# Nanobody design against quinol monooxygenase YgiN

Target, YgiN from Bacteroidota (possibly a single domain): MKAVKVTYTVAREFAEKNNQNIQAFLEEVKAIGDHGMRYHVFLAEDGKTFTHLSIYNNDASQKRFLALKTFLTFQQQRDENLESEPRIEALNLLHTSHAVFN

Starting nanobody, numbered sequentially along the chain: QVQLVESGGGLVQAGGSLRLSCTASGYISDMIRMAWYRQAPGKERELVAAINNRGKILYADSVKGRFTISRDNTKNTVSLQMDSLKPEDTAVYYCNARKLSPGDPNSYSFWGQGTQVTVSS

Folding the sequences together gives this model.
Amino acid sequence: MKAVKVTYTVAREFAEKNNQNIQAFLEEVKAIGDHGMRYHVFLAEDGKTFTHLSIYNNDASQKRFLALKTFLTFQQQRDENLESEPRIEALNLLHTSHAVFN
Amino acid sequence: QVQLVESGGGLVQAGGSLRLSCTASGYISDMIRMAWYRQAPGKERELVAAINNRGKILYADSVKGRFTISRDNTKNTVSLQMDSLKPEDTAVYYCNARKLSPGDPNSYSFWGQGTQVTVSS
């Protein structure tokens, strides 16, 4: 089990497009079915700082996600519009209120 | 790998000007943007200006109208013209290049060594 937190800020005029691109790759993930992921995206009060919280049941689930064309499109367009370099933190899952995976 | 070499830093009086330059060399075919960041003592590194491979330019609000980023495609050089300098612009300025990075964006972001800019009052 692997958890990752990514925080970054994009240009304000790109924030809506970034949201649409995130929606697109999550729609592709949902179409997979048993994808082995729990993925949450948060928007800060400034309207342009995004936090992605991801949990993968194994490395294969993460590798499959990172190879999706919709995710690659998101990554390229976000990277062209950054106001800060993404901060990436590997996390240890300590406690949960529910089972994360079955 | 990409190598970034900065030049043009120094000491200048408030209201003065400096021009920073950064040249990229090495394996550069996949670069999608070049940027200038700065870091003052005790502060986090912040974006100053960026230019992508399609010519889109971003500026931090604190430098708009005073700083101009430009790119020489034939030399893979990005420059930052800094006018109307203020003491709060004092920082180490870093050149940054980003390549497309499927799955691991940290392995494809490259930094120069930094150049000191000091603006005295």

All structures and outcomes here are computed predictions, not laboratory measurements.

## 1. Pro102Glu/Gly103Ser

In the binder's CDR3, Pro102 grazes target Leu72 and Gln75, and Gly103 grazes target Leu66. Our model suggests that Pro102Glu/Gly103Ser hinders recognition of the target. The candidate has no reliable pose from which to read contacts. Proline and glycine both shape loops, so replacing them may disturb CDR3. The starting design remains the current lead.

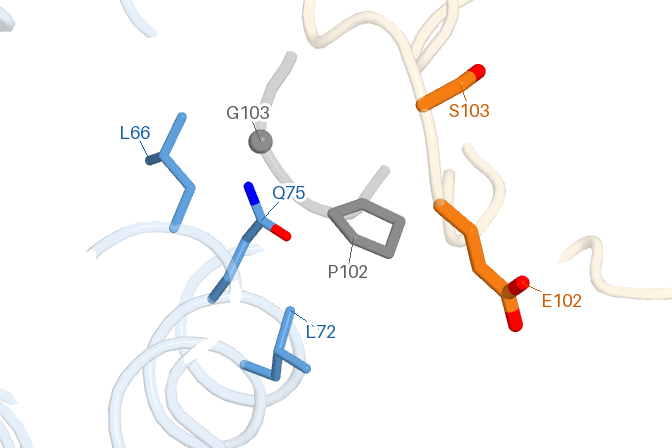
Pro102Glu/Gly103Ser laid onto the earlier pose near target Leu66, Leu72 and Gln75, with old side chains gray, new ones orange and target residues blue. Dashes in these pictures mark polar contacts in a single prediction; only those that persist from model to model count as bonds in the text.

## 2. Leu58Pro/Ser109Arg

CDR2's Leu58 rests against target Ala11 and Asn81, while CDR3's Ser109 hydrogen-bonds to target Glu85. For Leu58Pro/Ser109Arg, the predicted direction of binding is sharply downward. The model cannot place this candidate with confidence. Proline could distort the backbone and arginine could crowd Glu85, but their effects cannot be separated. Neither is kept.

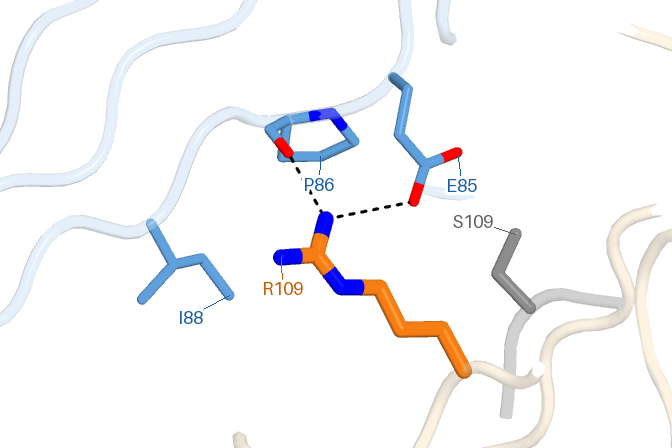
Ser109Arg with target Glu85, Pro86 and Ile88.

## 3. Leu58Thr/Gly103Ile

Binder Leu58 packs against target Ala11 and Asn81, and Gly103 lies at the edge of target Leu66. Swap in Leu58Thr/Gly103Ile and the nanobody is predicted to be a weaker binder. No dependable pose emerges. Threonine offers less nonpolar surface than leucine, and isoleucine restricts a flexible backbone, so either might be responsible. Both are dropped.

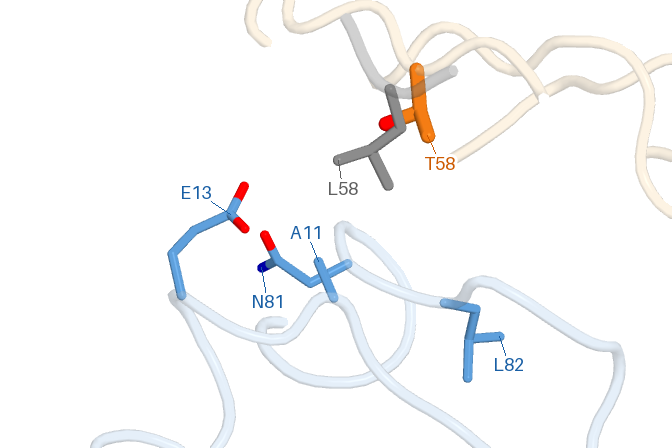
Leu58Thr with target Ala11, Glu13, Asn81 and Leu82.

## 4. Asn52Ile

Asn52, in CDR2, makes only glancing contact with target Glu80. Benchmarked against the current lead, Asn52Ile ranks far lower for predicted binding. Its placement on the target is uncertain. A purely hydrophobic side chain is probably a poor neighbor for the glutamate, which it could shield from water without offering a hydrogen bond. Asn52 stays.

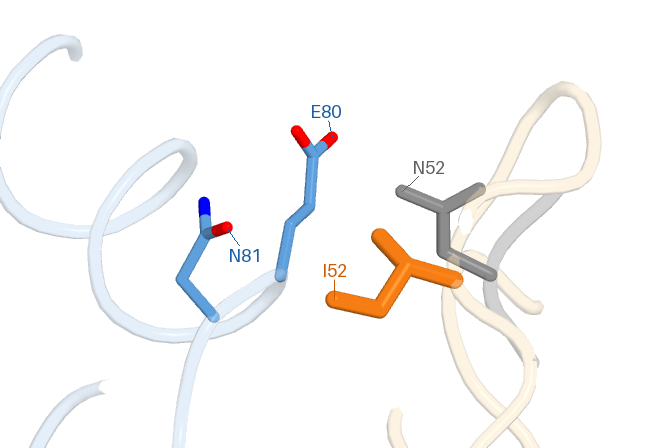
Asn52Ile laid onto the earlier pose, with target Glu80 and Asn81.

## 5. Asn96His

At the base of CDR3, Asn96 just reaches target Glu85. In silico, Asn96His should lower affinity for the target. No convincing complex is predicted, leaving the cause open. The ring may be too bulky near a glutamate already engaged by binder Tyr37, Arg98 and Ser109. The change is discarded.

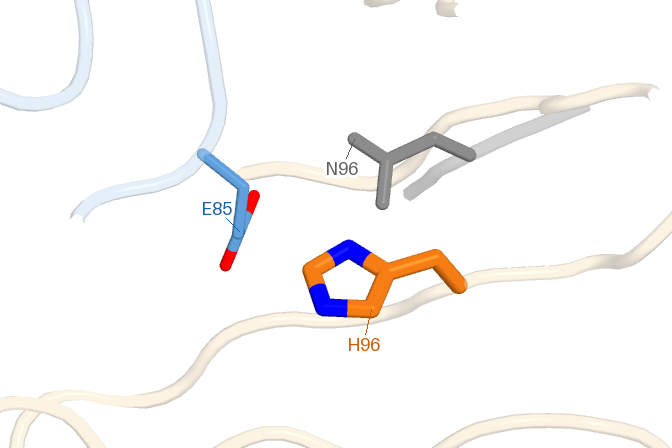
Asn96His with target Glu85.

## 6. Ser109Glu

The hydroxyl of binder Ser109 hydrogen-bonds to target Glu85. Should Ser109Glu be made, recognition of the target is expected to deteriorate greatly. The pose is unresolved, but the chemistry suggests a cause: a small hydrogen-bond donor gives way to a longer side chain with the same charge as Glu85. Serine is retained.

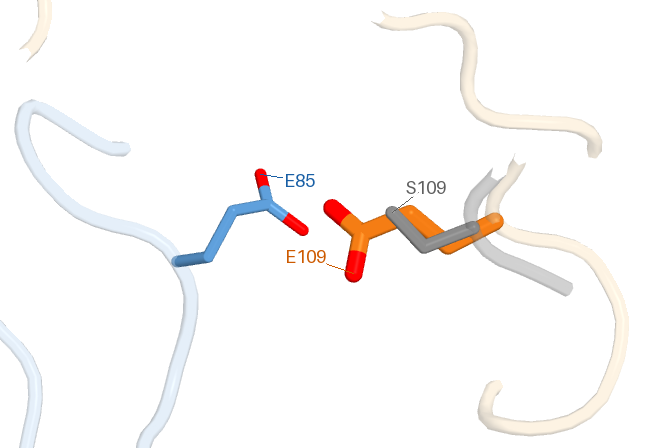
Ser109Glu laid onto the earlier pose, with target Glu85.

## 7. Arg98His/Ser109Arg

CDR3's Arg98 forms salt bridges with target Asp79 and Glu85 and packs against Asp79 and Leu82. Binder Ser109 also bonds to Glu85. Our model suggests that Arg98His/Ser109Arg impairs recognition of the target. It finds no trustworthy pose. Histidine is shorter and mostly neutral, so it probably cannot span the acids, and an arginine at 109 may be no substitute. The current lead stands.

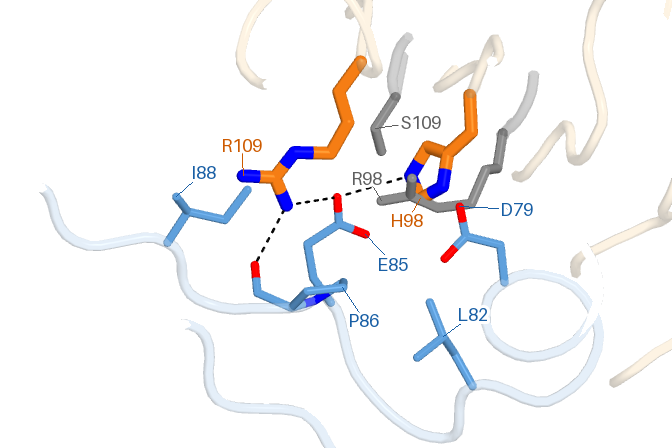
Arg98His/Ser109Arg with target Asp79, Leu82, Glu85, Pro86 and Ile88.

## 8. Asn52His

Binder Asn52 sits at the fringe of target Glu80. With Asn52His, predicted binding shows no clear shift in either direction. His52 packs against Glu80. Binder Arg33 gains a hydrogen bond to the backbone of target Asp79, and binder Asn96 and Arg98 settle against target Glu85 and Pro86, respectively. A polar ring seems acceptable where isoleucine is not, but the added contacts bring no evident benefit, and the change is not adopted.

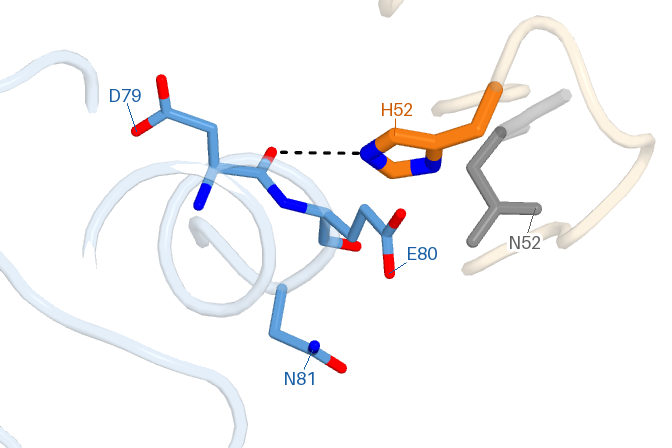
Asn52His with target Asp79, Glu80 and Asn81.

## 9. Asn53His/Lys56His

In CDR2, Asn53 brushes target Glu80 and Lys56 hydrogen-bonds to target Asn81. Put in Asn53His/Lys56His and the model expects a weaker binder. The pose is too uncertain to interpret. Losing lysine's reach and positive charge near an acidic surface is a plausible cause, though His53 may contribute. Both are set aside.

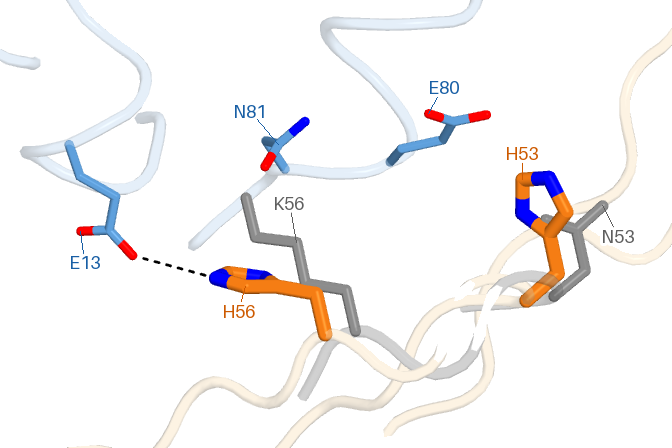
Asn53His/Lys56His with target Glu13, Glu80 and Asn81.

## 10. Asn52Phe/Gly103Ser

Binder Asn52 and Gly103 lightly touch target Glu80 and Leu66, respectively. Measured against the current lead in the model, Asn52Phe/Gly103Ser ranks lower for binding. It lacks a credible pose. The result fits the idea that hydrophobic groups are unwelcome beside Glu80, but Gly103Ser also appears in unfavorable candidate 1 and could share the blame. Neither goes forward.

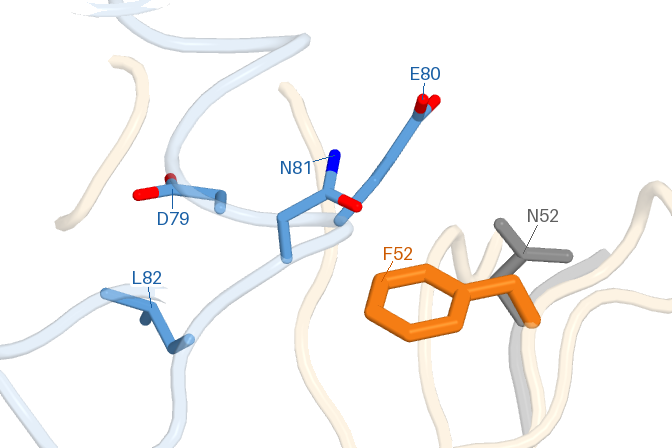
Asn52Phe laid onto the earlier pose, with target Asp79, Glu80, Asn81 and Leu82.

## 11. Asn52Thr/Asn106Thr

Asn52 in CDR2 skims target Glu80, and Asn106 in CDR3 skims target Ile88. In silico, Asn52Thr/Asn106Thr should raise affinity substantially. Thr52 packs against Glu80, Thr106 still only grazes Ile88, and binder Leu58 loses contact with target Ala11. Threonine may suit position 52 by being compact and polar. However, His52 also packs there without a gain, and Thr106 could be shaping CDR3, so the credit belongs to the pair. This candidate becomes the current lead.

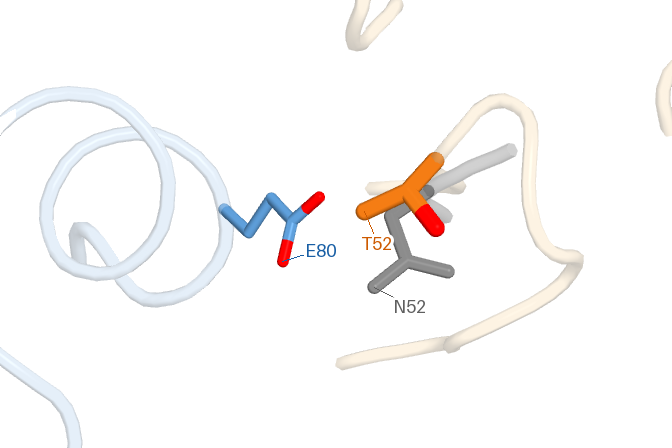
Asn52Thr with target Glu80.

## 12. Pro105Tyr

CDR3's Pro105 leans on Leu66, in a target helix. Should Pro105Tyr be made, recognition of the target is predicted to improve greatly.

Tyr105 keeps the Leu66 contact and reaches target strand residues Val4, Val6, Tyr56 and Ile88. It hydrogen-bonds to target Tyr56 and Gln62, and through its backbone to target Arg78. Tyrosine probably fits because its ring fills a largely hydrophobic pocket while its hydroxyl finds polar partners. Binder Thr106 also gains a hydrogen bond to target Asp79 and packing on Pro86, while some contacts lapse, including the bond from binder Tyr37 to target Glu85. Tyr105 joins the current lead.

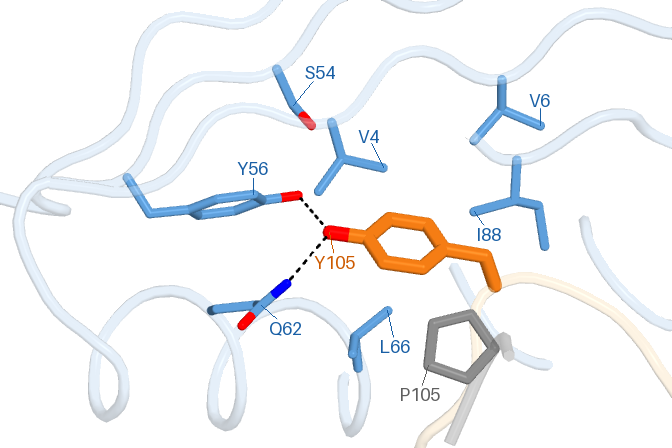
Pro105Tyr with target Val4, Val6, Ser54, Tyr56, Gln62, Leu66 and Ile88.

## 13. Arg33Gln/Tyr108Pro

CDR1's Arg33 packs against target Glu80 and Leu82 and hydrogen-bonds to their backbones. CDR3's Tyr108 has no persistent target contact. Our model suggests that Arg33Gln/Tyr108Pro severely hinders recognition of the target. Gln33 preserves the backbone bonds but loses the packing, and Pro108 makes no steady contact either. Arginine's length and charge may matter on this acidic stretch, or proline may bend CDR3 unfavorably. The pair is rejected.

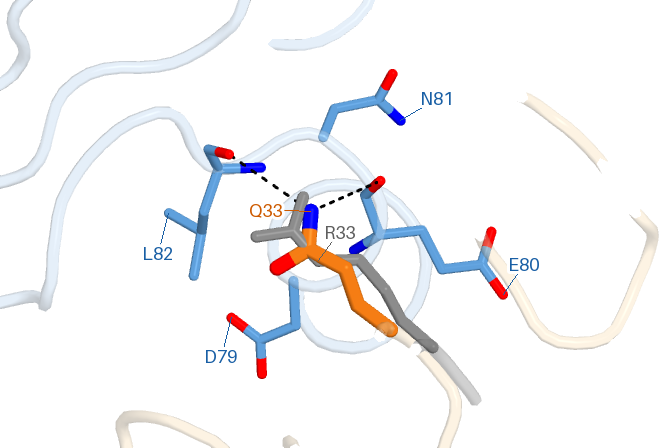
Arg33Gln with target Asp79, Glu80, Asn81 and Leu82.

## 14. Ile32Leu

Ile32, in CDR1, lies against Gln76, Asp79 and Glu80 on a target helix. For Ile32Leu, modelled binding moves steeply downward. Leu32 holds Asp79 and Glu80 but loses Gln76. CDR3 contacts also shift: Thr106 lets go of target Asp79 and Pro86, and Ser107 stops packing on Asp79, although Arg98 and Leu100 gain packing. Since the residues are isomers, shape is the likely issue, with isoleucine's branching perhaps helping to seat CDR3. Ile32 stays.

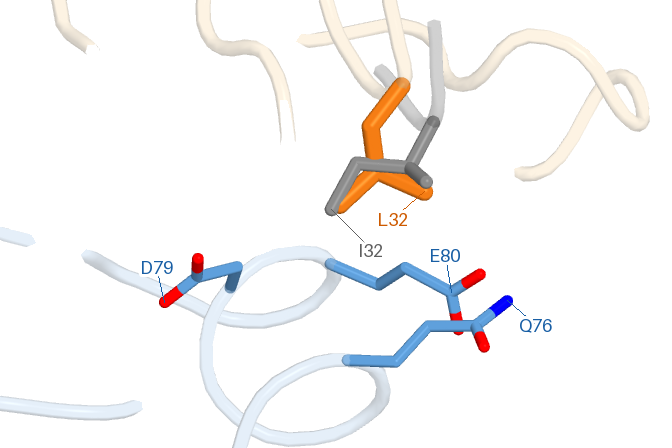
Ile32Leu with target Gln76, Asp79 and Glu80.

## 15. Ser107Leu

CDR3's Ser107 packs against target Asp79 and hydrogen-bonds to it through both side chain and backbone. Swap in Ser107Leu and the result is a much weaker predicted binder. Leu107 loses Asp79 and only brushes target Arg78, Pro86 and Ile88. Binder Ile32 and Arg33 lose contacts with the same target helix. Leucine has no hydroxyl and is probably too large to sit so close to the aspartate. The current lead is unchanged.

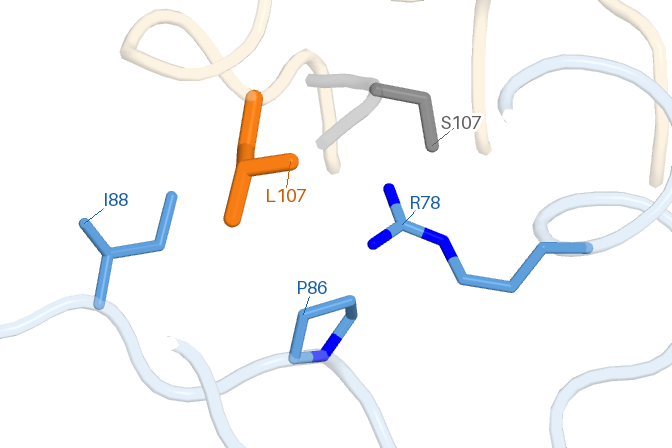
Ser107Leu with target Arg78, Pro86 and Ile88, with the old binder laid onto the new pose.

## 16. Leu58Phe/Gly103Ile

Binder Leu58 now packs on target Asn81, and Gly103 sits just within reach of target Leu66 and Leu72. Compared with the current lead, Leu58Phe/Gly103Ile ranks far lower for predicted binding. Phe58 contacts target Glu83 instead of Asn81, while Ile103 only grazes Leu66. Binder Ile32 and Arg33 lose hold of target Glu80, and binder Arg98 comes close to the like-charged target Arg78. The added bulk seems to shift the interface, though either change could be the cause. Neither is kept.

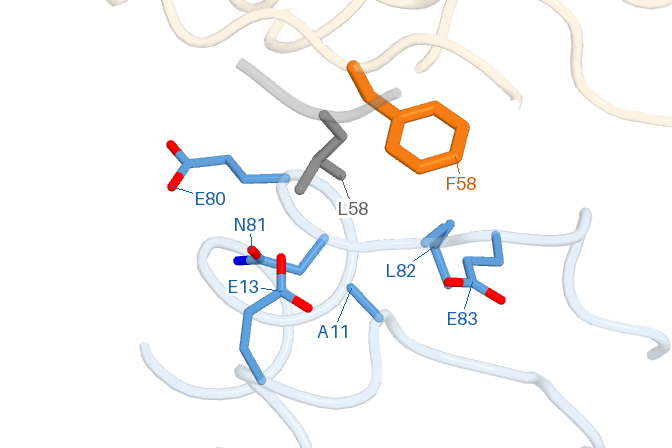
Leu58Phe with target Ala11, Glu13, Glu80, Asn81, Leu82 and Glu83.

## 17. Met34Thr/Asp104Gly

CDR1's Met34 has no lasting target contact, and CDR3's Asp104 bonds to target Gln75 through its backbone. In silico, Met34Thr/Asp104Gly should raise affinity for the target. Gly104 keeps the backbone bond, and Thr34 likewise stays off the interface. Binder Ile32 and Thr106 lose contacts with target Asp79, so the contacts do not explain the gain. Removing a negative charge near an acidic surface, freeing the loop or altering internal packing could each help. Both changes enter the current lead.

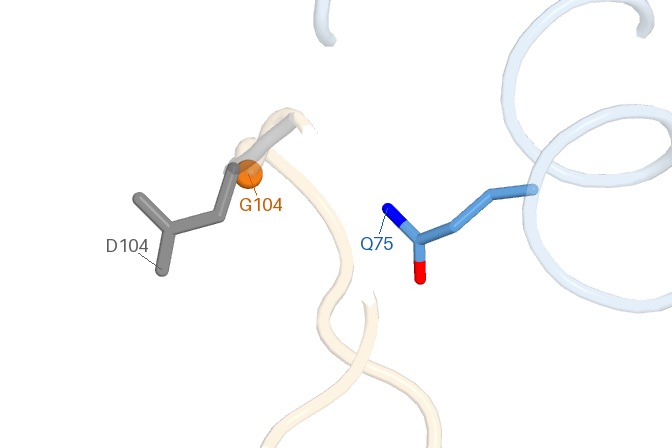
Asp104Gly with target Gln75.

## 18. Leu100Trp/Pro102Arg

In CDR3, Leu100 packs against target Leu72 and Gln76, and Pro102 against Leu72. Should Leu100Trp/Pro102Arg be made, the model expects recognition to deteriorate. Trp100 keeps leucine's contacts and adds packing on target Gln75 and a hydrogen bond to Gln76, but Arg102 finds no stable partner. Binder Ser101 loses its backbone bond to Gln75, and Ile32 loses Gln76. Tryptophan may crowd its neighbors, or the loop may need proline's rigidity. Both are dropped.

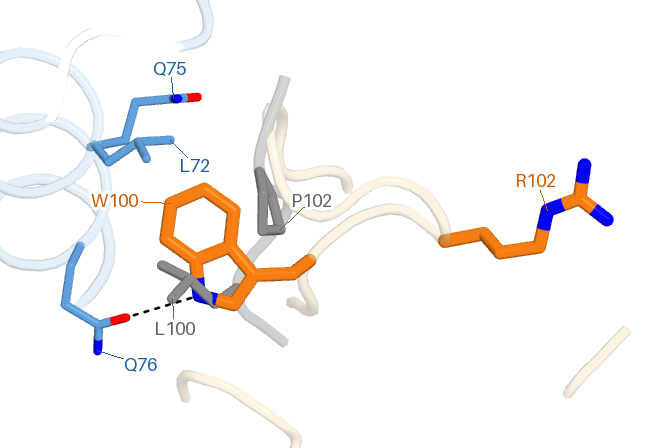
Leu100Trp/Pro102Arg with target Leu72, Gln75 and Gln76.

## 19. Ser101Asp/Tyr105Lys

Binder Ser101 bonds through its backbone to target Gln75. Binder Tyr105 packs on target Val4, Val6 and Leu66 and hydrogen-bonds to target Tyr56, Gln62 and Arg78. Our model suggests that Ser101Asp/Tyr105Lys strongly hinders recognition of the target. Asp101 has no steady contact, Lys105 leaves the pocket for target Leu72, and binder Arg98 loses its salt bridge to target Asp79. Given candidate 12, emptying the pocket is a likely cause, though Asp101 may add to it. The current lead stands.

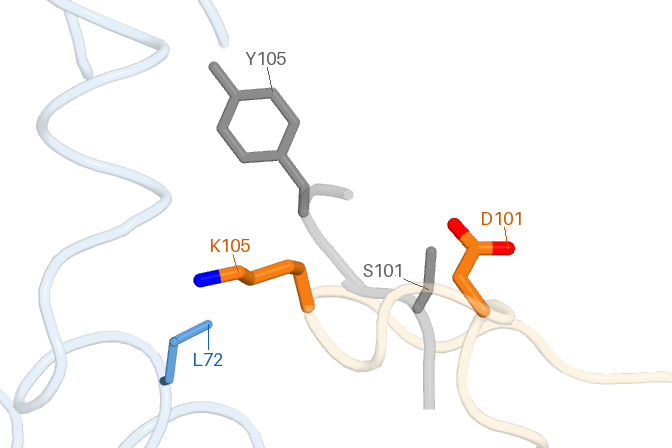
Ser101Asp/Tyr105Lys with target Leu72, with the old binder laid onto the new pose.

## The best design overall

Candidate 17, carrying Met34Thr/Asn52Thr/Asp104Gly/Pro105Tyr/Asn106Thr, is the best. Its predicted binding is far better than the starting design's, and its interface is modelled with confidence.

Final sequence: QVQLVESGGGLVQAGGSLRLSCTASGYISDMIRTAWYRQAPGKERELVAAITNRGKILYADSVKGRFTISRDNTKNTVSLQMDSLKPEDTAVYYCNARKLSPGGYTSYSFWGQGTQVTVSS

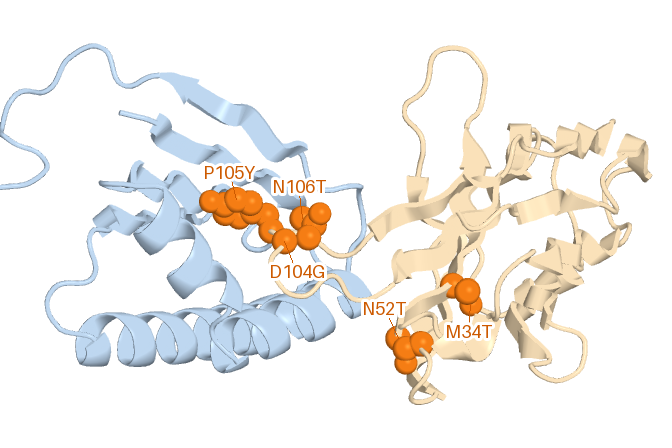
The final complex, with the target pale blue, the binder pale orange and side chains that differ from the start as orange spheres.

## What this target wants from a binder

The predictions favor a tyrosine at binder position 105, with its ring against target Val4, Val6 and Leu66 and its hydroxyl near target Tyr56 and Gln62. This is the clearest gain from a single change.

Along the acidic stretch from target Asp79 to Glu85, they favor positive charges and small hydroxyl groups. Binder Arg98 bridges Asp79 and Glu85, Arg54 pairs with Glu80, Arg33 bonds to the target backbone, and Lys56 reaches Asn81. Binder Ser107 and Ser109 bond to Asp79 and Glu85, respectively, and Thr52 rests on Glu80.

Elsewhere, the favored design relies on shape. Binder Ile32, Leu100 and Pro102 cover target Leu72 and Gln76, Leu58 meets target Asn81, and Thr106 packs on target Pro86 and Ile88. The backbone of binder Ser101 and Gly104 holds target Gln75.

The predictions disfavor an acid at binder position 109, large hydrophobic residues at 52 or 107, histidine at 96 and even leucine at 32. Replacing Arg33, Leu58, Arg98, Pro102 or Gly103 also looks risky, although each is only altered alongside another change.